The target was the sigma subunit of an AP complex, one of the adaptors that sort cargo into transport vesicles. Its binding site lay on a short helix and the adjoining loops.

Target sequence: MIKGILIFNNQGKPQLSKFYHPYSEDTQQQIIRETFHLISKRDENVCNFLKGGLLIGGSDNKLIYRHYATLYFVFCEDSSESELGILDLIHVFVETLDKCFENVCELDLIFHVDKVHNILAEMEMGGWYWRPI

Starting nanobody: QVQLVESGGGLVQAGGSLRLSCTASGYTVSDAYDAWYRQAPGKERELVAAINRDGETLYADSVKGRFTISRDNTKNTVSLQMDSLKPEDTAVYYCNAHALDKGRGRREDFWGQGTQVTVSS

Backbone model:
Amino acid sequence: MIKGILIFNNQGKPQLSKFYHPYSEDTQQQIIRETFHLISKRDENVCNFLKGGLLIGGSDNKLIYRHYATLYFVFCEDSSESELGILDLIHVFVETLDKCFENVCELDLIFHVDKVHNILAEMEMGGWYWRPI
Amino acid sequence: QVQLVESGGGLVQAGGSLRLSCTASGYTVSDAYDAWYRQAPGKERELVAAINRDGETLYADSVKGRFTISRDNTKNTVSLQMDSLKPEDTAVYYCNAHALDKGRGRREDFWGQGTQVTVSS
């Protein structure tokens, strides 16, 4: 199950955070901080797995991410999800954004965050992996 | 062919002002996002200010209230007025445009060469 989606710039500033698990605000901020620290030391422009990266609410969660167009697209999932399936989901999301914005950039996220949320909502309605807990 | 040429950088005392100018060619500044980024030694390039096609502006928290981005559509320029400068503002400042590239038929990022701003105490 997908627990959350995060998008960071190269400086670690969150451009979007969406949680599908009912984390407290303190836990959400902890996830945001720790996620960027974990991914900032990885190779650029490569889809990566982060095994057992975060212990959140006593659960071991995986971080799957892609660096694209100076942005880090990060999905947080529990151990029940396929890593390759989440990588495909990240690819679809990035490709959809890229089509909608004709080569998506950081400024699109900043100026048009509502449109990005609408795209996520349409993907959720299309029967992707995430479900309410 | 899109080109961006920065000018107006230099050495200034803390509390002083500078005005950076970016002359654009190959696109119309009001048809694109235009932005200023800066990069201090050993740091990632960071967004300072941006202006979208509708003229909406945004600023990094560290410069809000001190810096002003603007366009001049008749000169096809983007400017950054920098007031109340601090030593922490010392960086190379880059003009950026996210604009249609006629050769590729889509939006691309274009960058100027950068201009040094040095703020001494």
């Amino acid at each position: 199950m997908i627990k959350g989606i995060l998008i960071f710039n190269n400086q670690g500033k969150p451009q979007l955070s969406k949680f599908y698990h009912p984390y407290s605000e303190d836990t959400q901020q902890q996830i945001i901080r720790e996620t960027f620290h974990l991914i900032s030391k990885r190779d650029e422009n490569v889809c990566n797995f982060l095994k057992g990266g975060l212990l959140i609410g006593g659960s071991d969660n995986k971080l799957i991410y892609r660096h694209y167009a100076t942005l880090y697209f990060v999905f947080c999932e529990d151990s029940s999800e396929s890593e390759l399936g989440i990588l495909d989901l990240i690819h679809v999301f990035v490709e959809t954004l890229d089509k909608c914005f004709e080569n998506v950039c950081e400024l699109d996220l900043i100026f048009h965050v509502d449109k990005v949320h609408n795209i996520l909502a349409e993907m959720e309605m299309g029967g992707w992996y995430w479900r309410p807990i | 062919q899109v080109q961006l040429v920065e000018s107006g950088g230099g050495l200034v005392q803390a509390g002083g002002s500078l005005r950076l100018s970016c002359t654009a060619s190959g696109y119309t500044v009001s048809d694109a996002y235009d932005a200023w980024y800066r990069q201090a030694p050993g740091k990632e390039r960071e967004l300072v200010a941006a202006i979208n096609r509708d003229g909406e502006t945004l600023y990094a928290d560290s410069v809000k209230g001190r810096f002003t981005i603007s366009r001049d559509n008749t000169k096809n320029t983007v400017s950054l007025q920098m007031d109340s400068l601090k030593p922490e503002d010392t960086a190379v400042y880059y003009c950026n445009a996210h604009a249609l590239d006629k050769g590729r038929g889509r939006r691309e990022d274009f960058w100027g060469q950068g201009t040094q701003v040095t703020v001494s105490s």

Residues were numbered sequentially along each chain, not by an antibody scheme. Initially, the nanobody's CDR1 and CDR2 loops lay against the helix at target L107, I110 and F111, while CDR3 met the target loop around E102 and N103. All structures and binding changes were computed predictions, not laboratory measurements.

## Design 1: Y33S, T57I

Y33 in CDR1 packed against target C105, L107 and D108 and hydrogen-bonded to D108 and H112, whereas T57 in CDR2 had no stable contact. Mutating both was predicted to improve binding, and this design became the current lead. S33 only grazed target L107, and I57 grazed F111. However, binder A35 now reached target L107, and binder R53 bonded to the target's F101 backbone. Losing the ring may have let the loops reseat, although neither mutation was tested alone.

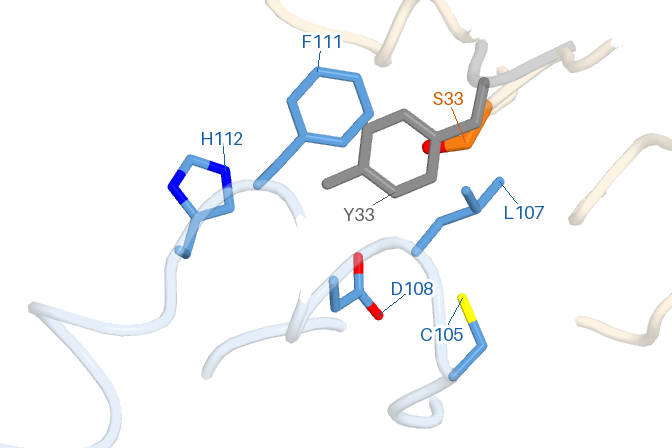
Y33S near target L107, D108 and H112, with the old side chain gray, the new one orange and target residues blue. The close-ups each come from a single predicted structure, whose polar contacts are dashed; a bond that most other predictions lack is treated as absent in the text.

## Design 2: I51V, N52D

In CDR2, I51 brushed target F111 and N52 packed against it. Predicted affinity fell sharply with these mutations. No reliable pose emerged, perhaps because a carboxylate suited the aromatic neighbor poorly.

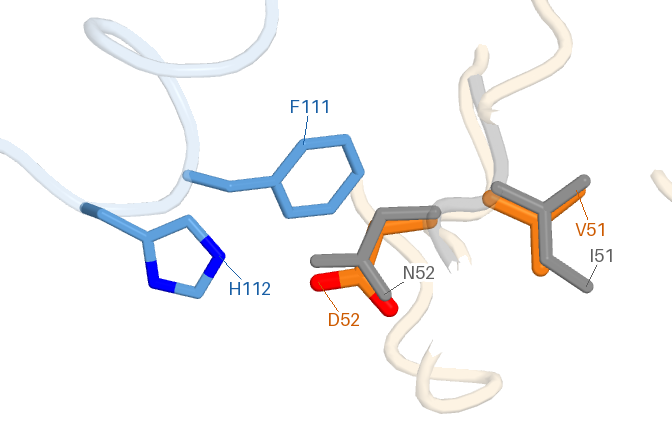
N52D and I51V beside target F111 and H112.

## Design 3: R53K, L58I

R53 in CDR2 bonded to the target's F101 backbone and formed a salt bridge with E102, while L58 rested on target I110 and F111. The calculation disfavored the pair. I58 kept both partners, but K53 made no lasting contact, suggesting that charge alone could not replace arginine's reach and hydrogen bonding.

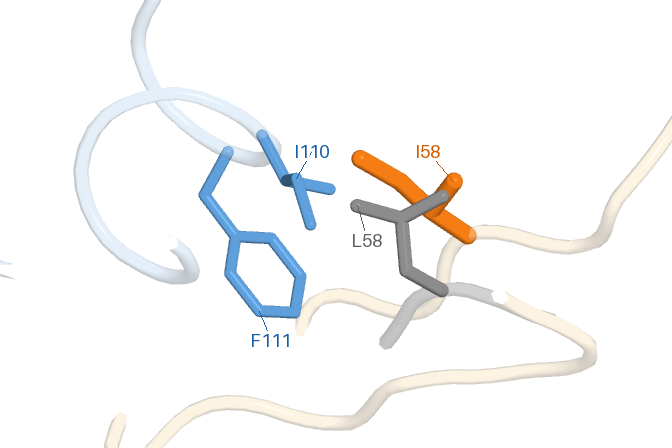
L58I beside target I110 and F111.

## Design 4: I51F, E56T

These mutations altered I51, at the edge of target F111, and E56, which packed against that ring. They were predicted to weaken binding greatly. The binder could not be placed confidently; a shorter residue 56 may have uncovered F111, or F51 may have distorted CDR2.

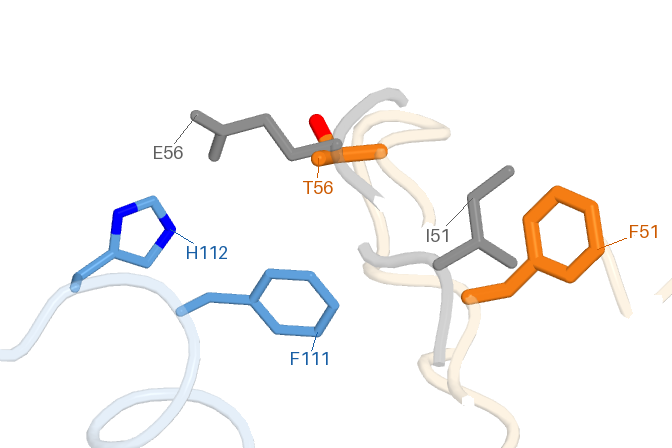
E56T and I51F near target F111 and H112.

## Design 5: L58A, R106G

L58 covered target I110 and F111, and R106 in CDR3 hydrogen-bonded to target Y68 and lay against N103. Truncating both was strongly disfavored by the calculation. No dependable pose remained, plausibly because contacts were removed on both sides of the site.

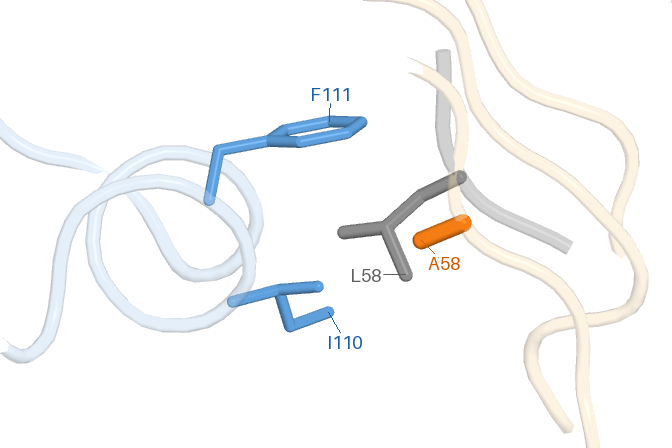
L58A next to target I110 and F111.

## Design 6: S33W, R107S

S33 lightly touched target L107, while R107 in CDR3 held target E102 and N103 through packing, a salt bridge and a backbone hydrogen bond. Predicted affinity dropped steeply, and the pose became uncertain. Serine could not reproduce the salt bridge, and tryptophan may have crowded the helix.

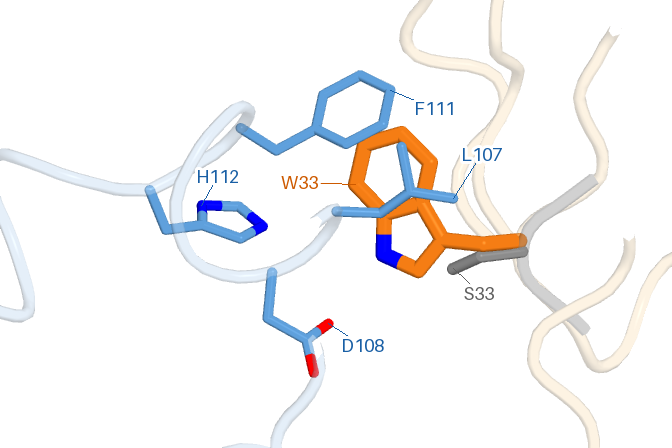
S33W superimposed near target L107, D108, F111 and H112.

## Design 7: A50K, R107H

A50 in CDR2 sat against target F111, and R107 engaged the target's E102–N103 loop. Their replacement was predicted to impair binding severely. With no trustworthy pose, the cause could only be inferred: lysine brought bulk and charge to a nonpolar patch, and histidine lacked arginine's reach.

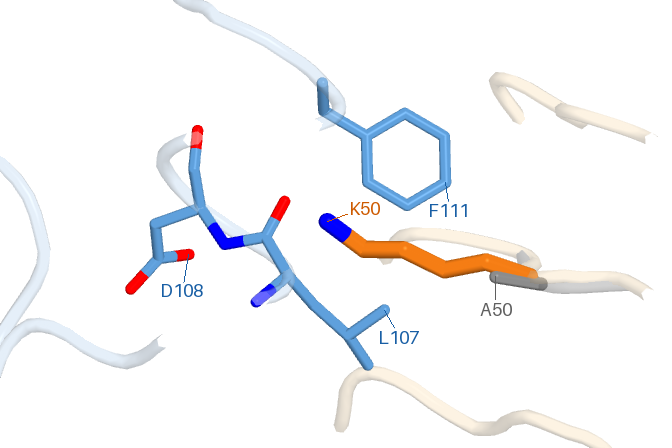
A50K superimposed near target L107, D108 and F111.

## Design 8: S33G, R53Q, R107F, D109S

Binder R53 and R107 both formed salt bridges with target E102. S33 skimmed target L107, and D109 in CDR3 skimmed T70 and C105. The calculation heavily disfavored the combination and gave no clear pose. Losing both positive partners of E102 was a possible cause.

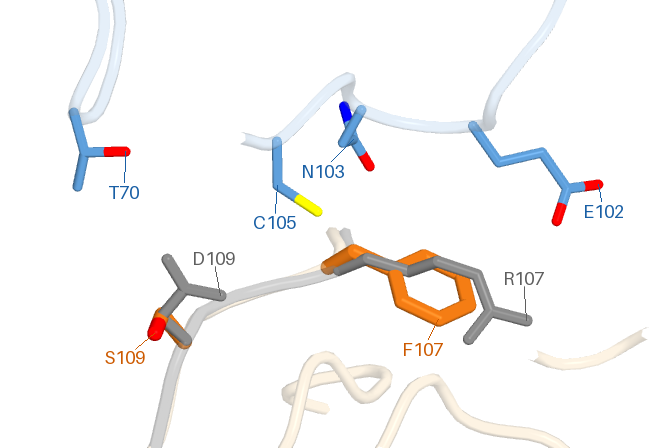
R107F and D109S superimposed near target T70, E102, N103 and C105.

## Design 9: A35F, R53Y

A35 in CDR1 packed against target L107, and R53 bound F101 and E102. Aromatic replacements were predicted to weaken binding. The nanobody moved elsewhere, with F35 on target F49 and L87, and Y53 bonding to target R42 and packing on V46 and N48. The original site probably could not accommodate one or both rings.

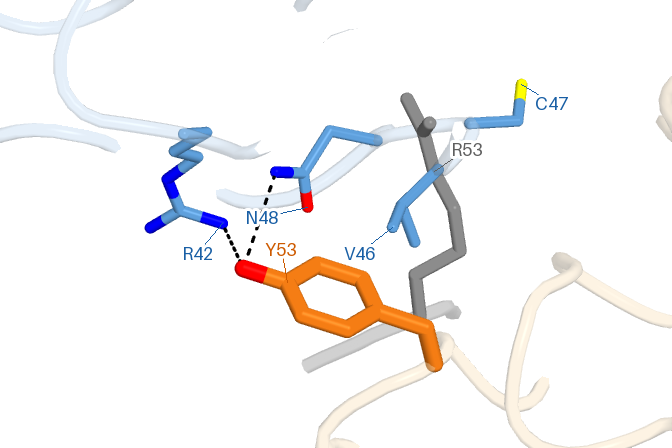
R53Y in a superposition with target R42, V46 and N48.

## Design 10: A50Q, I57A

Binder A50 packed against target F111, which I57 only brushed. Predicted affinity fell markedly, leaving no credible pose. Like lysine, glutamine may have been too long and polar for position 50.

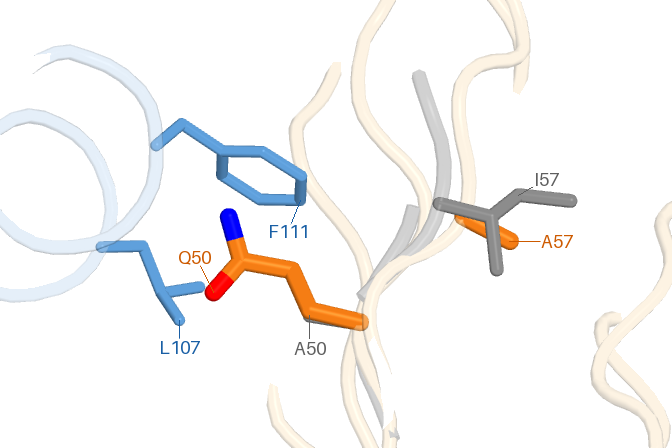
A50Q and I57A superimposed near target L107 and F111.

## Design 11: I51Y, E56S, H98V, D109Y

I51 and E56 bordered target F111. In CDR3, H98 bonded to the target's N103 backbone and packed on C105, while D109 grazed T70 and C105. The four mutations were predicted to impair binding greatly. No pose was well defined, and their individual effects could not be separated.

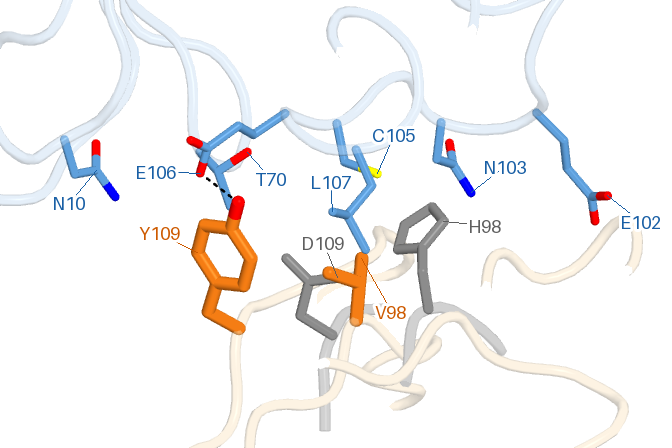
D109Y and H98V near target T70, N103, C105 and E106.

## Design 12: I57L, H98I

I57 made only glancing contact with target F111, whereas H98 engaged N103 and C105. The calculation strongly disfavored this design and could not settle on a pose. Isoleucine, like valine, offered no side-chain hydrogen bond to the target's backbone, which may have mattered.

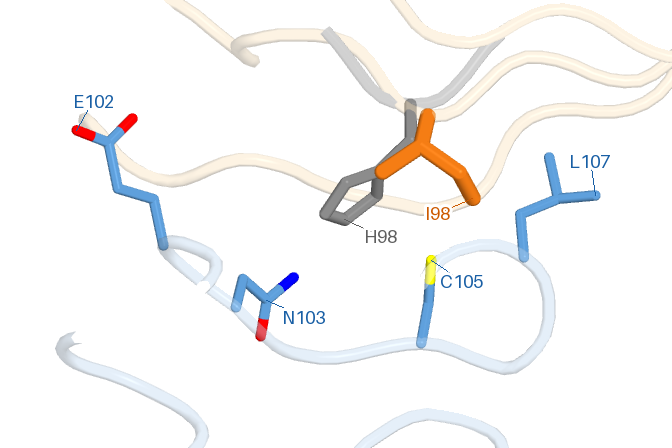
H98I beside target E102, N103, C105 and L107.

## Design 13: N52E, R53E, N96D, D109S

N52 lay on target F111, and R53 bound F101 and E102. In CDR3, N96 brushed target L107, and D109 brushed T70 and C105. The changes were predicted to weaken binding drastically, with no reliable placement. The added carboxylates were probably repelled by target E102, E106 and D108.

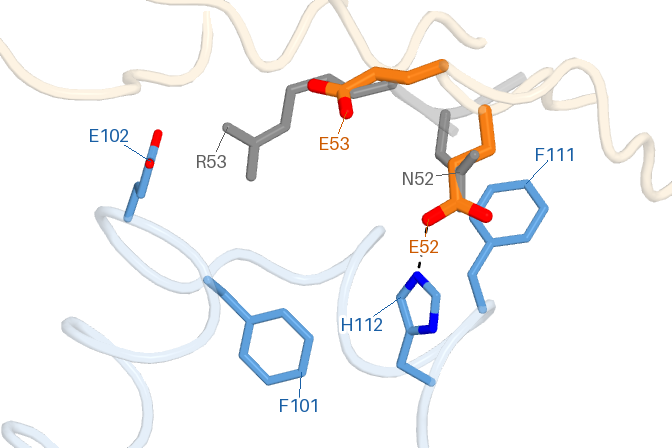
N52E and R53E near target F101, E102, F111 and H112.

## Design 14: N52M, I57L

Both original residues faced target F111, N52 closely and I57 marginally. Predicted affinity was essentially unchanged, and the current lead was retained. The pose nevertheless differed, with M52 against target L84, L87 and D88 and L57 out of steady contact. The result therefore said little about methionine's fit beside F111.

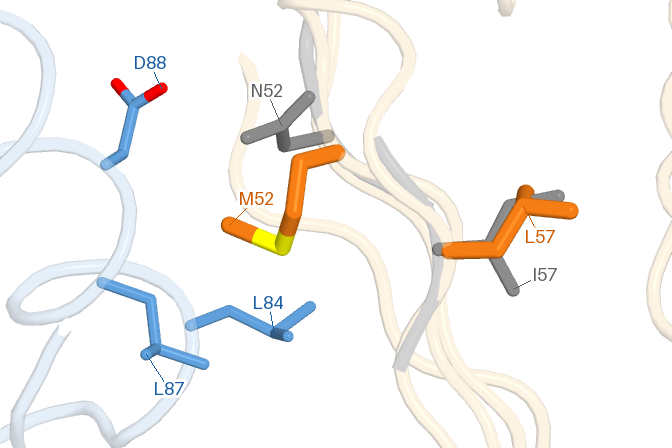
N52M and I57L in a superposition with target L84, L87 and D88.

## Design 15: A50G, I57G, L58Y, R106G

A50, I57 and L58 surrounded target F111, with L58 also on I110, while R106 contacted target Y68 and N103. These mutations were predicted to impair binding. In a shifted pose, Y58 still covered I110 and F111, but G50 and G57 barely reached the target, G106 lost contact, and R53 lost its backbone bond. New framework contacts with target Q11 and E106 apparently did not compensate.

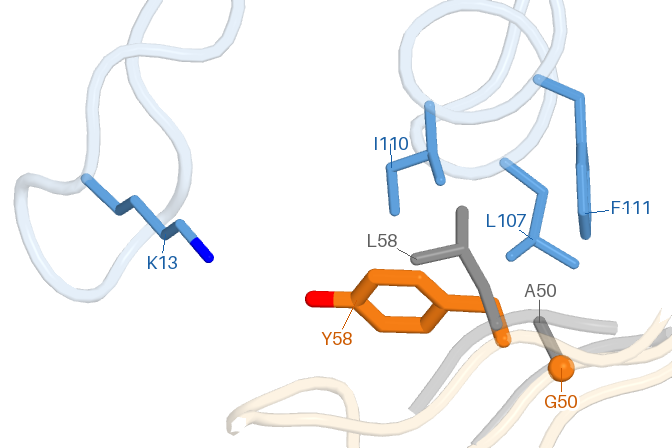
L58Y and A50G in a superposition with target L107, I110 and F111.

## Design 16: D34N, H98Q, A99V, R106F

D34 in CDR1 and A99 in CDR3 had no stable contacts; H98 met target N103 and C105, and R106 met Y68 and N103. The calculation favored this set, which became the current lead. Q98 packed on target C105 and L107 and hydrogen-bonded to E106 and the L107 backbone. F106 lay on target Y68 and A69, N34 grazed L107, and V99 remained free. Binder R53 switched its salt bridge to target D108, and binder E56 bonded to H112. A flexible amide at the start of the helix and a ring against Y68 plausibly helped, although neither was isolated.

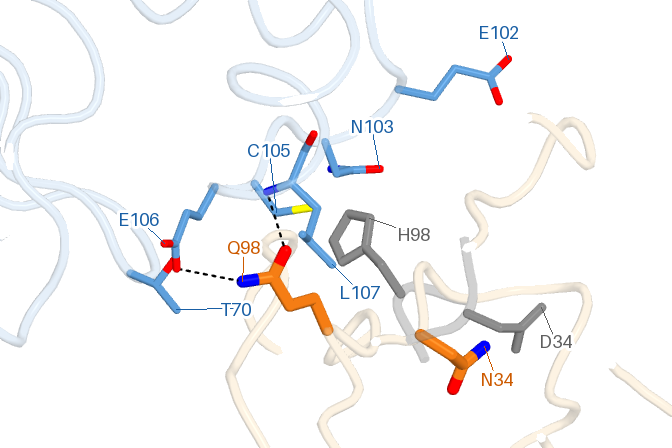
H98Q and D34N near target C105, E106 and L107.

## Design 17: N96F, D109S

N96 scarcely touched target L107, and D109 packed on T70, close to the like-charged target E106. The pair was predicted to strengthen binding and was carried into the current lead. F96 packed against L107, S109 only brushed T70, and Q98 now bonded to the E106 backbone instead of its side chain. Better nonpolar cover and reduced repulsion may both have contributed. D109S had also appeared in designs 8 and 13, so it did not guarantee a gain.

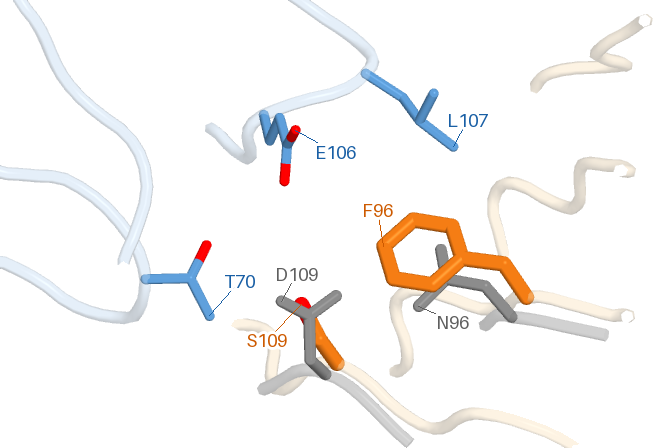
D109S and N96F beside target T70, E106 and L107.

## Design 18: A35V, I57T

A35 rested against target L107, and I57 skimmed F111. Predicted affinity fell sharply, and no convincing pose was found. Since the starting nanobody had tolerated T57, crowding by V35 seemed the likelier cause, though this was not tested separately.

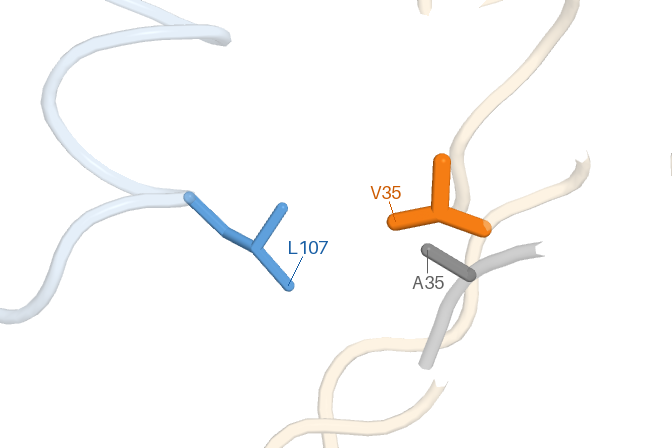
A35V beside target L107.

## The final design

Design 17 was the best overall, carrying Y33S, D34N, T57I, N96F, H98Q, A99V, R106F and D109S. Its predicted binding was much stronger than that of the starting nanobody, although the modelled interface was only moderately confident.

Final sequence: QVQLVESGGGLVQAGGSLRLSCTASGYTVSDASNAWYRQAPGKERELVAAINRDGEILYADSVKGRFTISRDNTKNTVSLQMDSLKPEDTAVYYCFAQVLDKGRGFRESFWGQGTQVTVSS

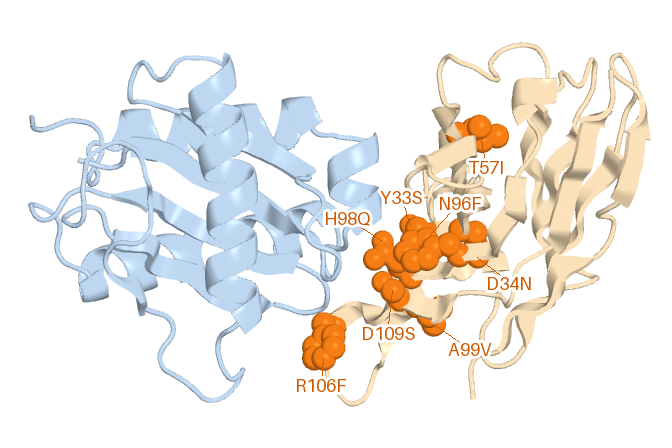
The final complex, with the target pale blue, the binder pale orange and side chains differing from the start as orange spheres.

The predictions favored close cover of the target's hydrophobic helix. Target L107 was enclosed by small binder residues at 33 and 35 and phenylalanine at 96. Target F111 was covered by A50, N52, E56 and L58, the last also reaching I110. Along the neighboring loop, the favored binder offered hydrogen bonds to the target's backbone from R53, Q98 and R107, with R53 also pairing with target D108. At the margin, an aromatic residue at 106 suited target Y68, and a small neutral residue at 109 suited the vicinity of target E106.

The calculations argued against enlarging binder positions 35 and 50, altering I51, replacing either arginine at 53 or 107, putting branched nonpolar residues at 98, or adding negative charge near the target's acidic residues. Because mutations were always combined, these preferences remained inferences.